The target is a four helix bundle protein from Lentisphaerota.

Target sequence: MPFRILLQERHQQRLAHGSRHKEAGGRFREGASGVQVEVRKFGNAKVRKFKTNKNMDNREFKLSLEKRTKAFAIAIVQFCIYLRKLNLPEALINQLLKAGTAIGSNYREANRAESKKDFIHKIGIVEKEASETEFWLEVIDESRILDKTASEELTPLLKESKELLALFTSISKNSKRKEEVREFESA

Starting minibinder: MKKITLTPEELKEIVAYLRSIKSSLAGYPAANEIIEKILAEESEGTIRADDIAELHAELVDIEFDDDDE

Here is the predicted structure of the unmutated complex.
Amino acid sequence: MPFRILLQERHQQRLAHGSRHKEAGGRFREGASGVQVEVRKFGNAKVRKFKTNKNMDNREFKLSLEKRTKAFAIAIVQFCIYLRKLNLPEALINQLLKAGTAIGSNYREANRAESKKDFIHKIGIVEKEASETEFWLEVIDESRILDKTASEELTPLLKESKELLALFTSISKNSKRKEEVREFESA
Amino acid sequence: MKKITLTPEELKEIVAYLRSIKSSLAGYPAANEIIEKILAEESEGTIRADDIAELHAELVDIEFDDDDE
């Protein structure tokens, strides 16, 4: 909940052709006081012992970041539609669309991991997609093929892509470091 | 160090959220320490990506190792 998408607000302001996204994803109220029960068929005893507080805290934190990455995916879709109207190279548009929307879709999968090692693997995929997205946005920006209006639309997307890449790179590194230390100490 | 940009409204929401979960994390001093670090960054209007990422990793650890330290 706390990670409202700055890009979504700026993107709506920058889309002069009237494409608006009014999803409530940018703002949350704490519905059922953040209390949530998660049932796992083979881990129920562990979940039952702490699940009210821990599931509430962890799930809402994850959901907030899922909403931010979803808003970014939506902004990428709108930007790619705009680029097609400008007759930019279809190969560049398709690569950006695929990578830019995959950040959020793979992050949702990472948050549904069944183990910490499974999470680490899946977050690595998110990091890869974030890195590729930044690359394609930089290629489009630095190739100087955009007019002024399209460049103004690109600027907040590129800024957000850099923030997302930094975030997922750090999540991946922190999760791996903690897991490697645990394995070393248990050996 | 990269930062995540937040509006003033988003900053208020994250501060309220982090304060609301601290009591439920009383047995997890690493997570609470990171939350305090993020709360100390609030006046800048930006939060370091590394601090968010470290909190994320701690919360994931808590999810999978509820009885571990």
């Amino acid at each position: 909940m706390p990670f409202r998408i700055l890009l979504q607000e700026r993107h709506q302001q920058r889309l002069a052709h009237g494409s608006r996204h009014k999803e409530a994803g940018g703002r949350f109220r704490e519905g059922a006081s953040g209390v949530q029960v998660e049932v796992r068929k083979f881990g129920n005893a562990k979940v039952r012992k702490f699940k009210t507080n821990k599931n509430m805290d962890n799930r809402e934190f994850k959901l907030s970041l899922e909403k931010r990455t979803k808003a970014f995916a939506i902004a990428i879709v709108q930007f790619c539609i705009y680029l097609r109207k400008l007759n930019l190279p279809e190969a560049l548009i398709n690569q950006l669309l695929k990578a830019g929307t995959a950040i959020g879709s793979n992050y949702r999968e990472a948050n549904r991991a069944e183990s910490k090692k499974d999470f680490i693997h899946k977050i690595g995929i998110v990091e890869k997609e974030a890195s590729e997205t930044e690359f394609w946005l930089e290629v489009i920006d630095e190739s100087r093929i955009l007019d002024k209006t399209a460049s103004e639309e690109l600027t907040p997307l590129l800024k957000e892509s850099k923030e997302l890449l930094a975030l997922f790179t750090s999540i991946s590194k922190n999760s791996k470091r903690k897991e490697e230390v645990r394995e070393f100490e248990s050996a | 160090m990269k930062k995540i940009t937040l509006t003033p409204e988003e900053l208020k929401e994250i501060v309220a959220y982090l304060r609301s979960i601290k009591s439920s994390l009383a047995g997890y001093p690493a997570a609470n320490e990171i939350i305090e670090k993020i709360l100390a960054e609030e006046s800048e209007g930006t939060i370091r990506a590394d601090d968010i990422a470290e909190l994320h990793a701690e919360l994931v650890d808590i999810e999978f190792d509820d009885d571990d330290e």

All structures and outcomes here are predicted by a model rather than measured, so real binding may differ.

Would the p.Glu13Ala variant outcompete the starting binder for the target? Yes, it is predicted to. Neither side chain makes a steady target contact from this spot in the binder's first helix, so any benefit is probably indirect. The pose shifts, and binder Ile4 comes to rest against target Glu163. This variant becomes the reference, the best design so far, on which the next step builds.

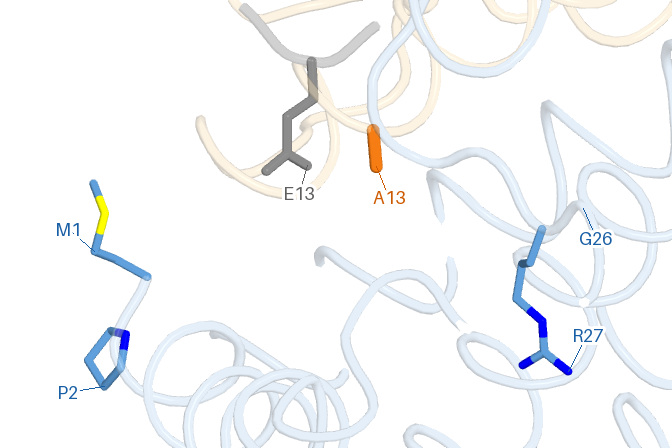
The p.Glu13Ala site, with the old side chain gray, the new one orange, and target Met1, Pro2, Gly26 and Arg27 blue. The close-ups each come from a single predicted structure, whose polar contacts are dashed; some don't hold up in repeat predictions, and the text doesn't count them.

Does p.His56Phe outperform the reference at binding? No, it is predicted to underperform badly. In the binder's third helix, His56 nestles among target Phe61, Phe119 and Ile171 and hydrogen-bonds to target Tyr107. Phenylalanine is larger and lacks the ring nitrogens for that bond, which may explain why the variant cannot be placed reliably.

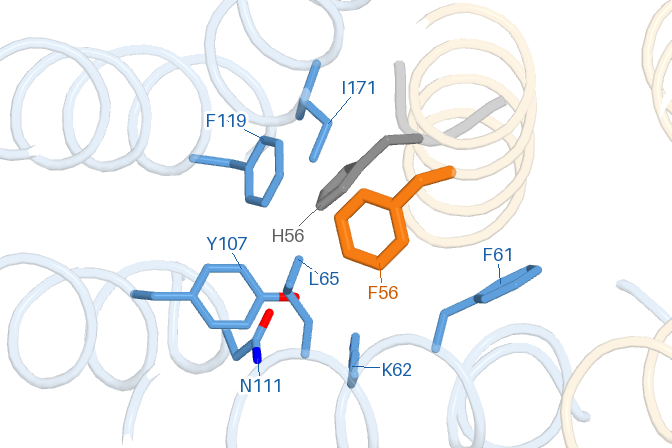
The p.His56Phe site with target Phe61, Tyr107, Phe119 and Ile171.

p.Glu58Gln: keep or toss, binding-wise? Toss; predicted binding worsens sharply. Binder Glu58, in the third helix, forms a salt bridge with target Lys178, which neutral glutamine only grazes. The pose also shifts, moving binder Ile4 from target Glu163 to Leu167, but the lost charge pairing is the likelier cause.

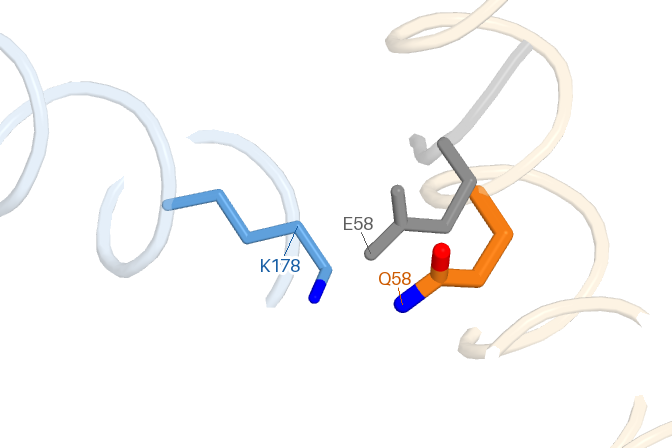
The p.Glu58Gln site with target Lys178.

What's the verdict on p.Glu54Lys with p.Ala57Val? Unfavourable, with much weaker binding expected. Both sit in the binder's third helix, where Glu54 brushes target Asn174 and Ala57 rests against it. With a charge reversed and bulk added, no convincing pose emerges, and this step cannot separate the two effects.

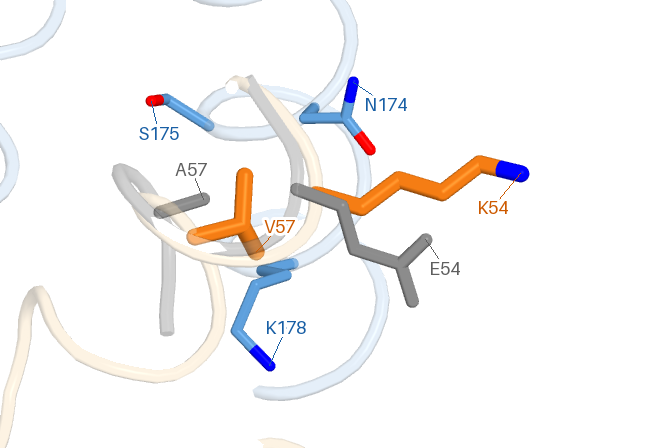
Replacements p.Glu54Lys and p.Ala57Val laid onto the reference pose, with target Asn174, Ser175 and Lys178.

Would p.Ala53Val with p.Phe64Ser outcompete the reference? No, it is predicted to lose heavily. In the binder's third helix, Ala53 fits against target Ser170 and Ile171, while Phe64 lies along target Glu114, Ser115 and Lys116. The variant has no dependable placement; crowding by valine, loss of the ring, or both could be responsible.

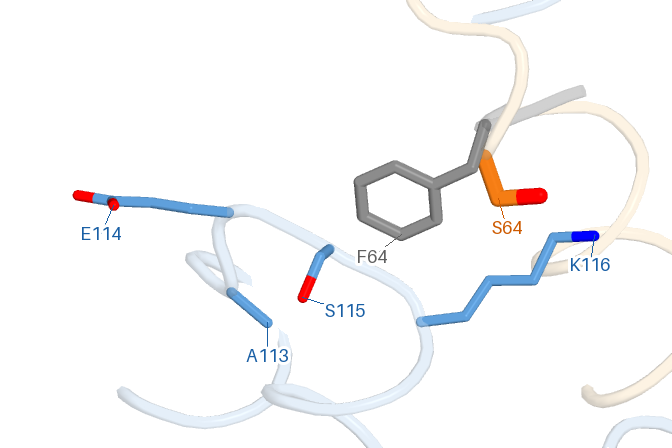
Replacement p.Phe64Ser laid onto the reference pose, with target Ala113 through Lys116.

Does p.Ala49Val with p.Ala57Val outperform the reference? Yes, in predicted binding it does. Both valines reach further from the binder's third helix: Val49 adds target Leu167 to alanine's contact with Ala166, and Val57 adds target Ser175 and Lys178 to Asn174. As the pose shifts, binder Tyr28 hydrogen-bonds to target Lys54, and binder Ile4 leaves target Glu163. Fuller packing plausibly helps, though neither valine can take sole credit. Both enter the reference.

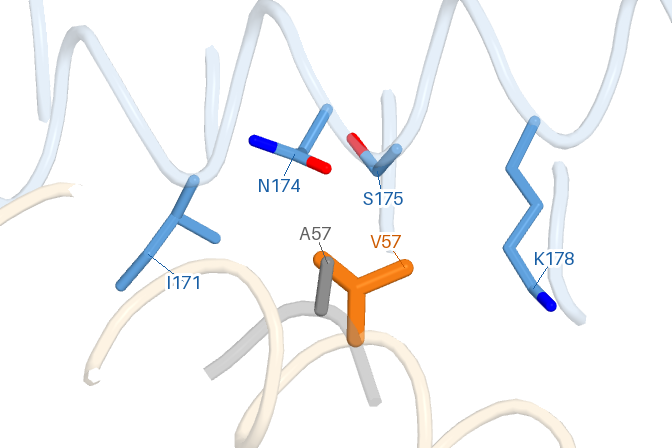
The p.Ala57Val site with target Ile171, Asn174, Ser175 and Lys178.

p.Ile52Tyr: keep or toss? Toss; modelled binding is far worse. Binder Ile52, in the third helix, makes a hydrophobic contact with target Leu167. Tyrosine's long, polar-tipped side chain may not fit that space, and the model cannot settle on a pose.

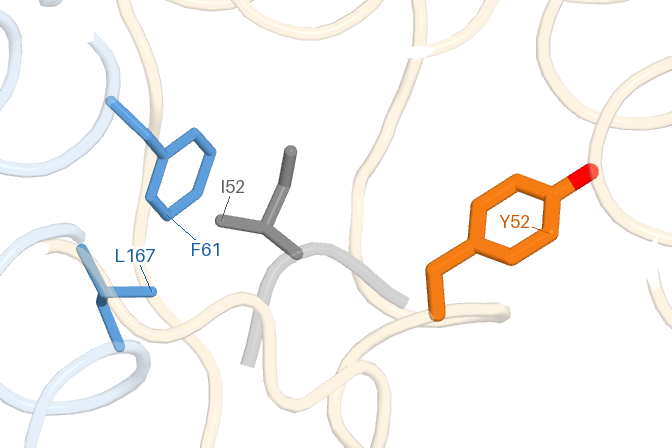
Replacement p.Ile52Tyr laid onto the reference pose, with target Phe61 and Leu167.

What's the verdict on p.Thr5Leu with p.Ala53Ile? Strongly unfavourable for predicted binding. Thr5, on the binder's first strand, hydrogen-bonds to target Lys159 and Glu163. The variant docks differently, with leucine lying against target Glu163 and Leu167 and bonding through the backbone to Arg68. Binder Ile53 retains alanine's partners, target Ser170 and Ile171. Either the missing hydroxyl or isoleucine's bulk could be the cost.

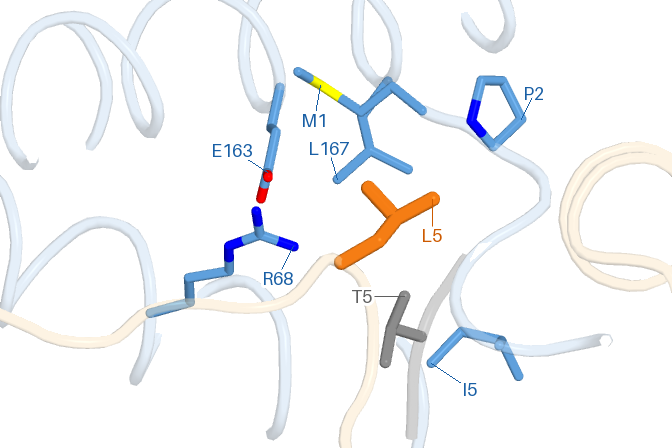
The p.Thr5Leu site, with the old binder laid onto the new pose near target Arg68, Glu163 and Leu167.

Would p.Glu54Thr with p.Phe64Thr outcompete the reference? No, it is expected to lose. Binder position 54 still only skims target Asn174, but binder Thr64 keeps just target Lys116, giving up the loop residues Glu114 and Ser115. That shrunken footprint is the likelier cause, even though the shifted pose brings binder His56 against target Lys62.

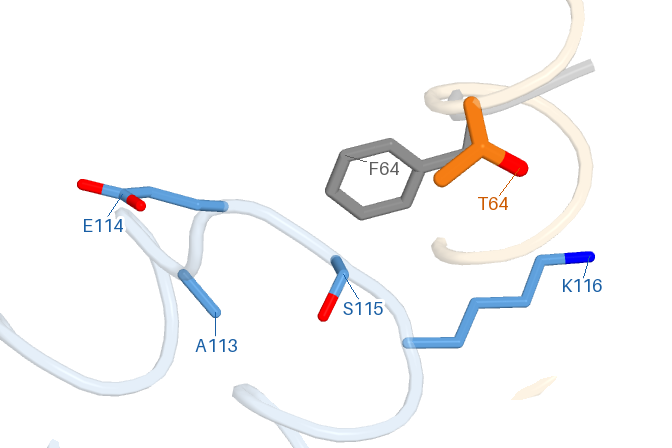
The p.Phe64Thr site with target Ala113 through Lys116.

Does p.Val49Glu outperform the reference? No, its computed binding falls far short. Binder Val49 covers the nonpolar target residues Ala166 and Leu167, whereas glutamate yields no trustworthy pose. Burying a charge there is probably costly, because it must shed its surrounding water.

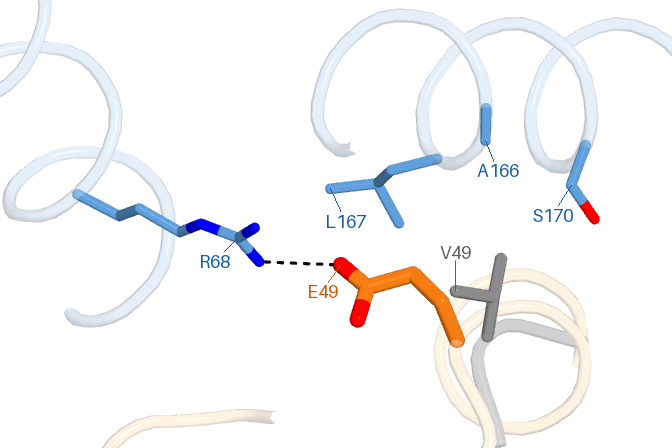
The p.Val49Glu site with target Arg68, Ala166, Leu167 and Ser170.

p.Ala16Ser with p.Glu41Gln: keep or toss? Keep; predicted binding improves. These positions, in the binder's first and second helices respectively, make no lasting target contact before or after. The pose shifts and binder Ile4 meets target Arg68, but the contacts do not reveal how either replacement helps. Both join the reference.

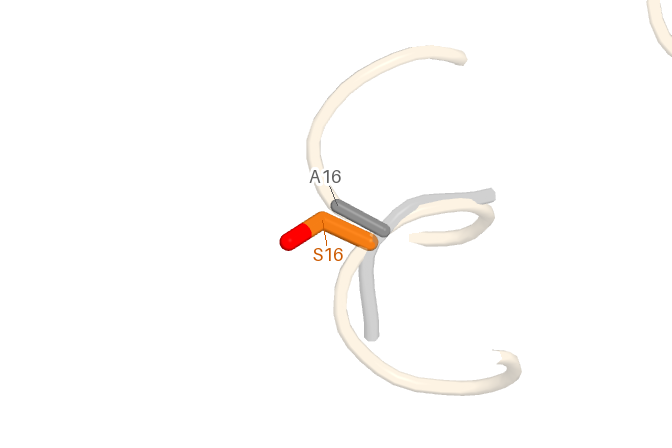
The p.Ala16Ser site, with the old binder laid onto the new pose and no target residue close enough to draw.

What's the verdict on p.Glu44Val with p.Glu54Lys? Neutral; predicted binding is about unchanged, so the reference stays. Binder position 44, in the second helix, has no steady target contact either way. In a shifted pose, binder Lys54 leans on target Asn174, which glutamate only brushed. Lys54 and Val57 fared badly together earlier, so their effect seems to depend on the surrounding sequence.

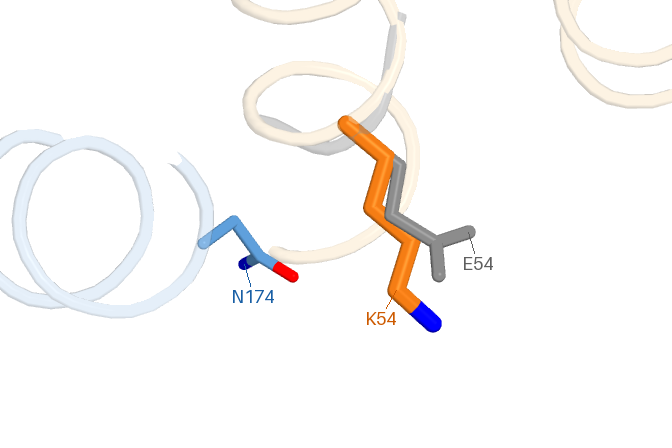
The p.Glu54Lys site with target Asn174.

Would p.Ser24Arg with p.Leu59Lys outcompete the reference? No, it is predicted to lose by a wide margin. Binder Ser24, in the first helix, has a backbone hydrogen bond to target Gln36. Binder Leu59, in the third, has one to target Asn58 and presses against that residue and Phe61. The variant's placement is uncertain. A charge beside the aromatic ring is a reasonable suspect, but the bulky arginine may contribute.

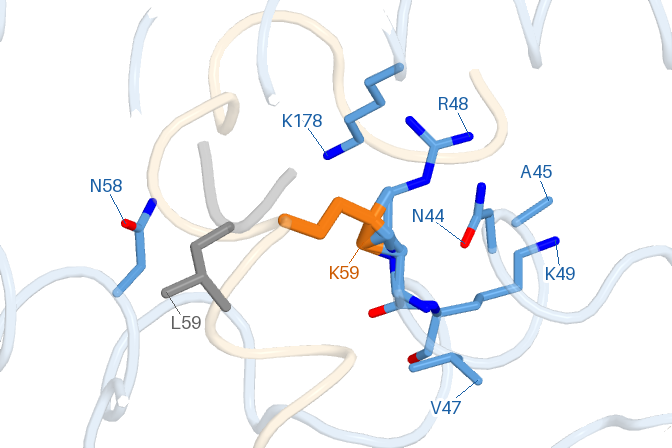
The p.Leu59Lys site with target residues including Val47, Arg48 and Asn58.

Does p.Glu9Gln outperform the reference? No, they are expected to perform alike. Binder Glu9, in the first helix, hardly reaches target Leu15, and glutamine holds no steady contact, so little seems at stake. The shifted pose adds a salt bridge from binder Asp66 to target Lys51 without evident benefit, and the replacement is left behind.

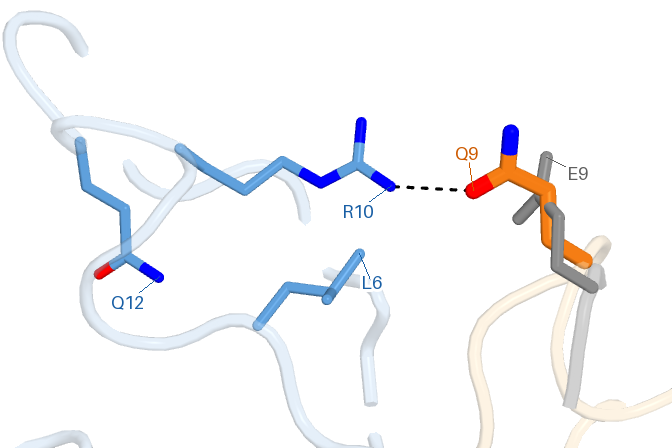
The p.Glu9Gln site with target Leu6, Arg10 and Gln12.

p.Leu55Phe: keep or toss? Toss; computed binding drops steeply. Binder Leu55, in the third helix, sits against target Phe61. Aromatic rings can pair well, but no reliable complex emerges here, suggesting that the space suits leucine's smaller, more adaptable shape.

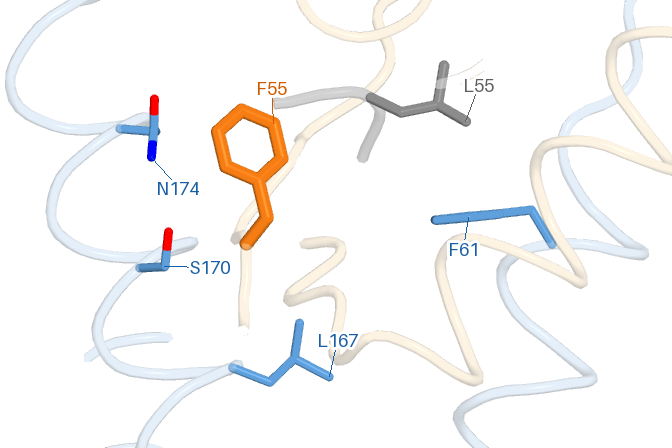
Replacement p.Leu55Phe laid onto the reference pose, with target Phe61, Leu167, Ser170 and Asn174.

What's the verdict on p.Ala26Glu? Neutral, with much the same predicted binding. Ala26, in a binder loop, only grazes target Gln36, and glutamate finds no steady partner as the pose shifts. The charge can presumably stay in water. The reference keeps alanine.

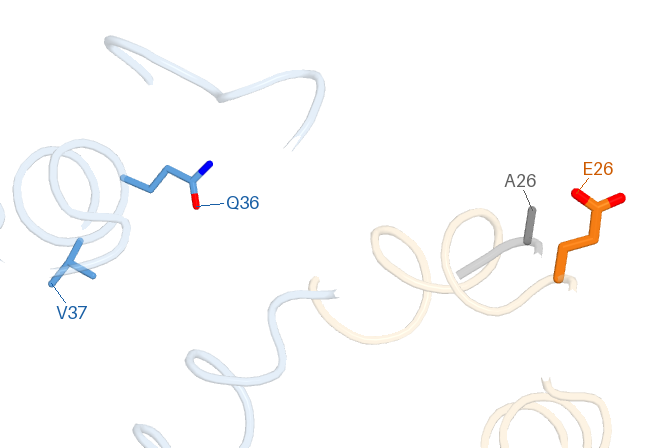
The p.Ala26Glu site with target Gln36 and Val37.

Would p.Ile4Ala with p.His56Gln outcompete the reference? No, it is expected to fall far behind. On the binder's first strand, Ala4 gives up isoleucine's contact with target Arg68 and scarcely reaches Glu163. Binder Gln56 still meets target Phe61, Phe119 and Ile171 and hydrogen-bonds to Tyr107, but no longer packs against that tyrosine. The shifted pose also costs binder Thr5, Val57 and Glu63 their respective contacts with target Arg68, Lys178 and Asn58. Either replacement could underlie this loosening.

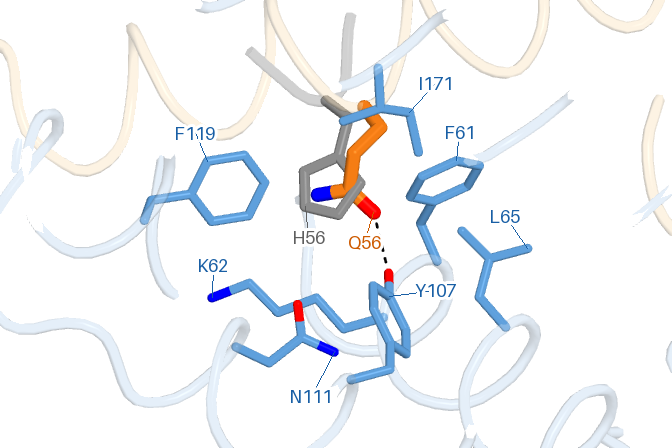
The p.His56Gln site with target Phe61, Tyr107, Phe119 and Ile171.

The best design overall carries p.Glu13Ala, p.Ala16Ser, p.Glu41Gln, p.Ala49Val and p.Ala57Val. It is predicted to bind far better than the start, with a confidently modelled interface.

Final sequence: MKKITLTPEELKAIVSYLRSIKSSLAGYPAANEIIEKILAQESEGTIRVDDIAELHVELVDIEFDDDDE

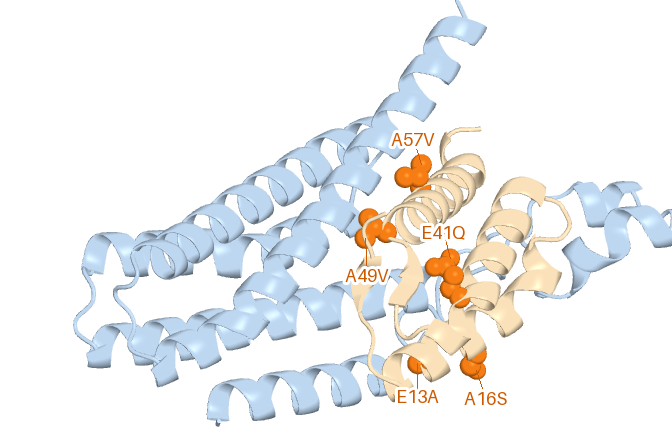
The final complex, with the target pale blue, the binder pale orange, and side chains that differ from the start as orange spheres.

The predictions favour a binder whose third helix carries the interface with closely fitted side chains. Binder Val49 and Ile52 cover target Leu167, binder Leu55 and Leu59 meet target Phe61, and binder His56 combines ring packing with a hydrogen bond to target Tyr107. Binder Glu58 supplies a negative charge for target Lys178. Paired replacements suggest, less firmly, that the binder also benefits from a small residue at 53, valine at 57, an aromatic ring at 64, and isoleucine and hydrogen-bonding threonine at strand positions 4 and 5.

The predictions disfavour larger aromatic rings at binder positions 52, 55 and 56, a negative charge at 49, and loss of the charge at 58. Positions with little or no target contact offer more freedom and sometimes gains, provided the snug hydrophobic contacts and their neighbouring polar partnerships are preserved.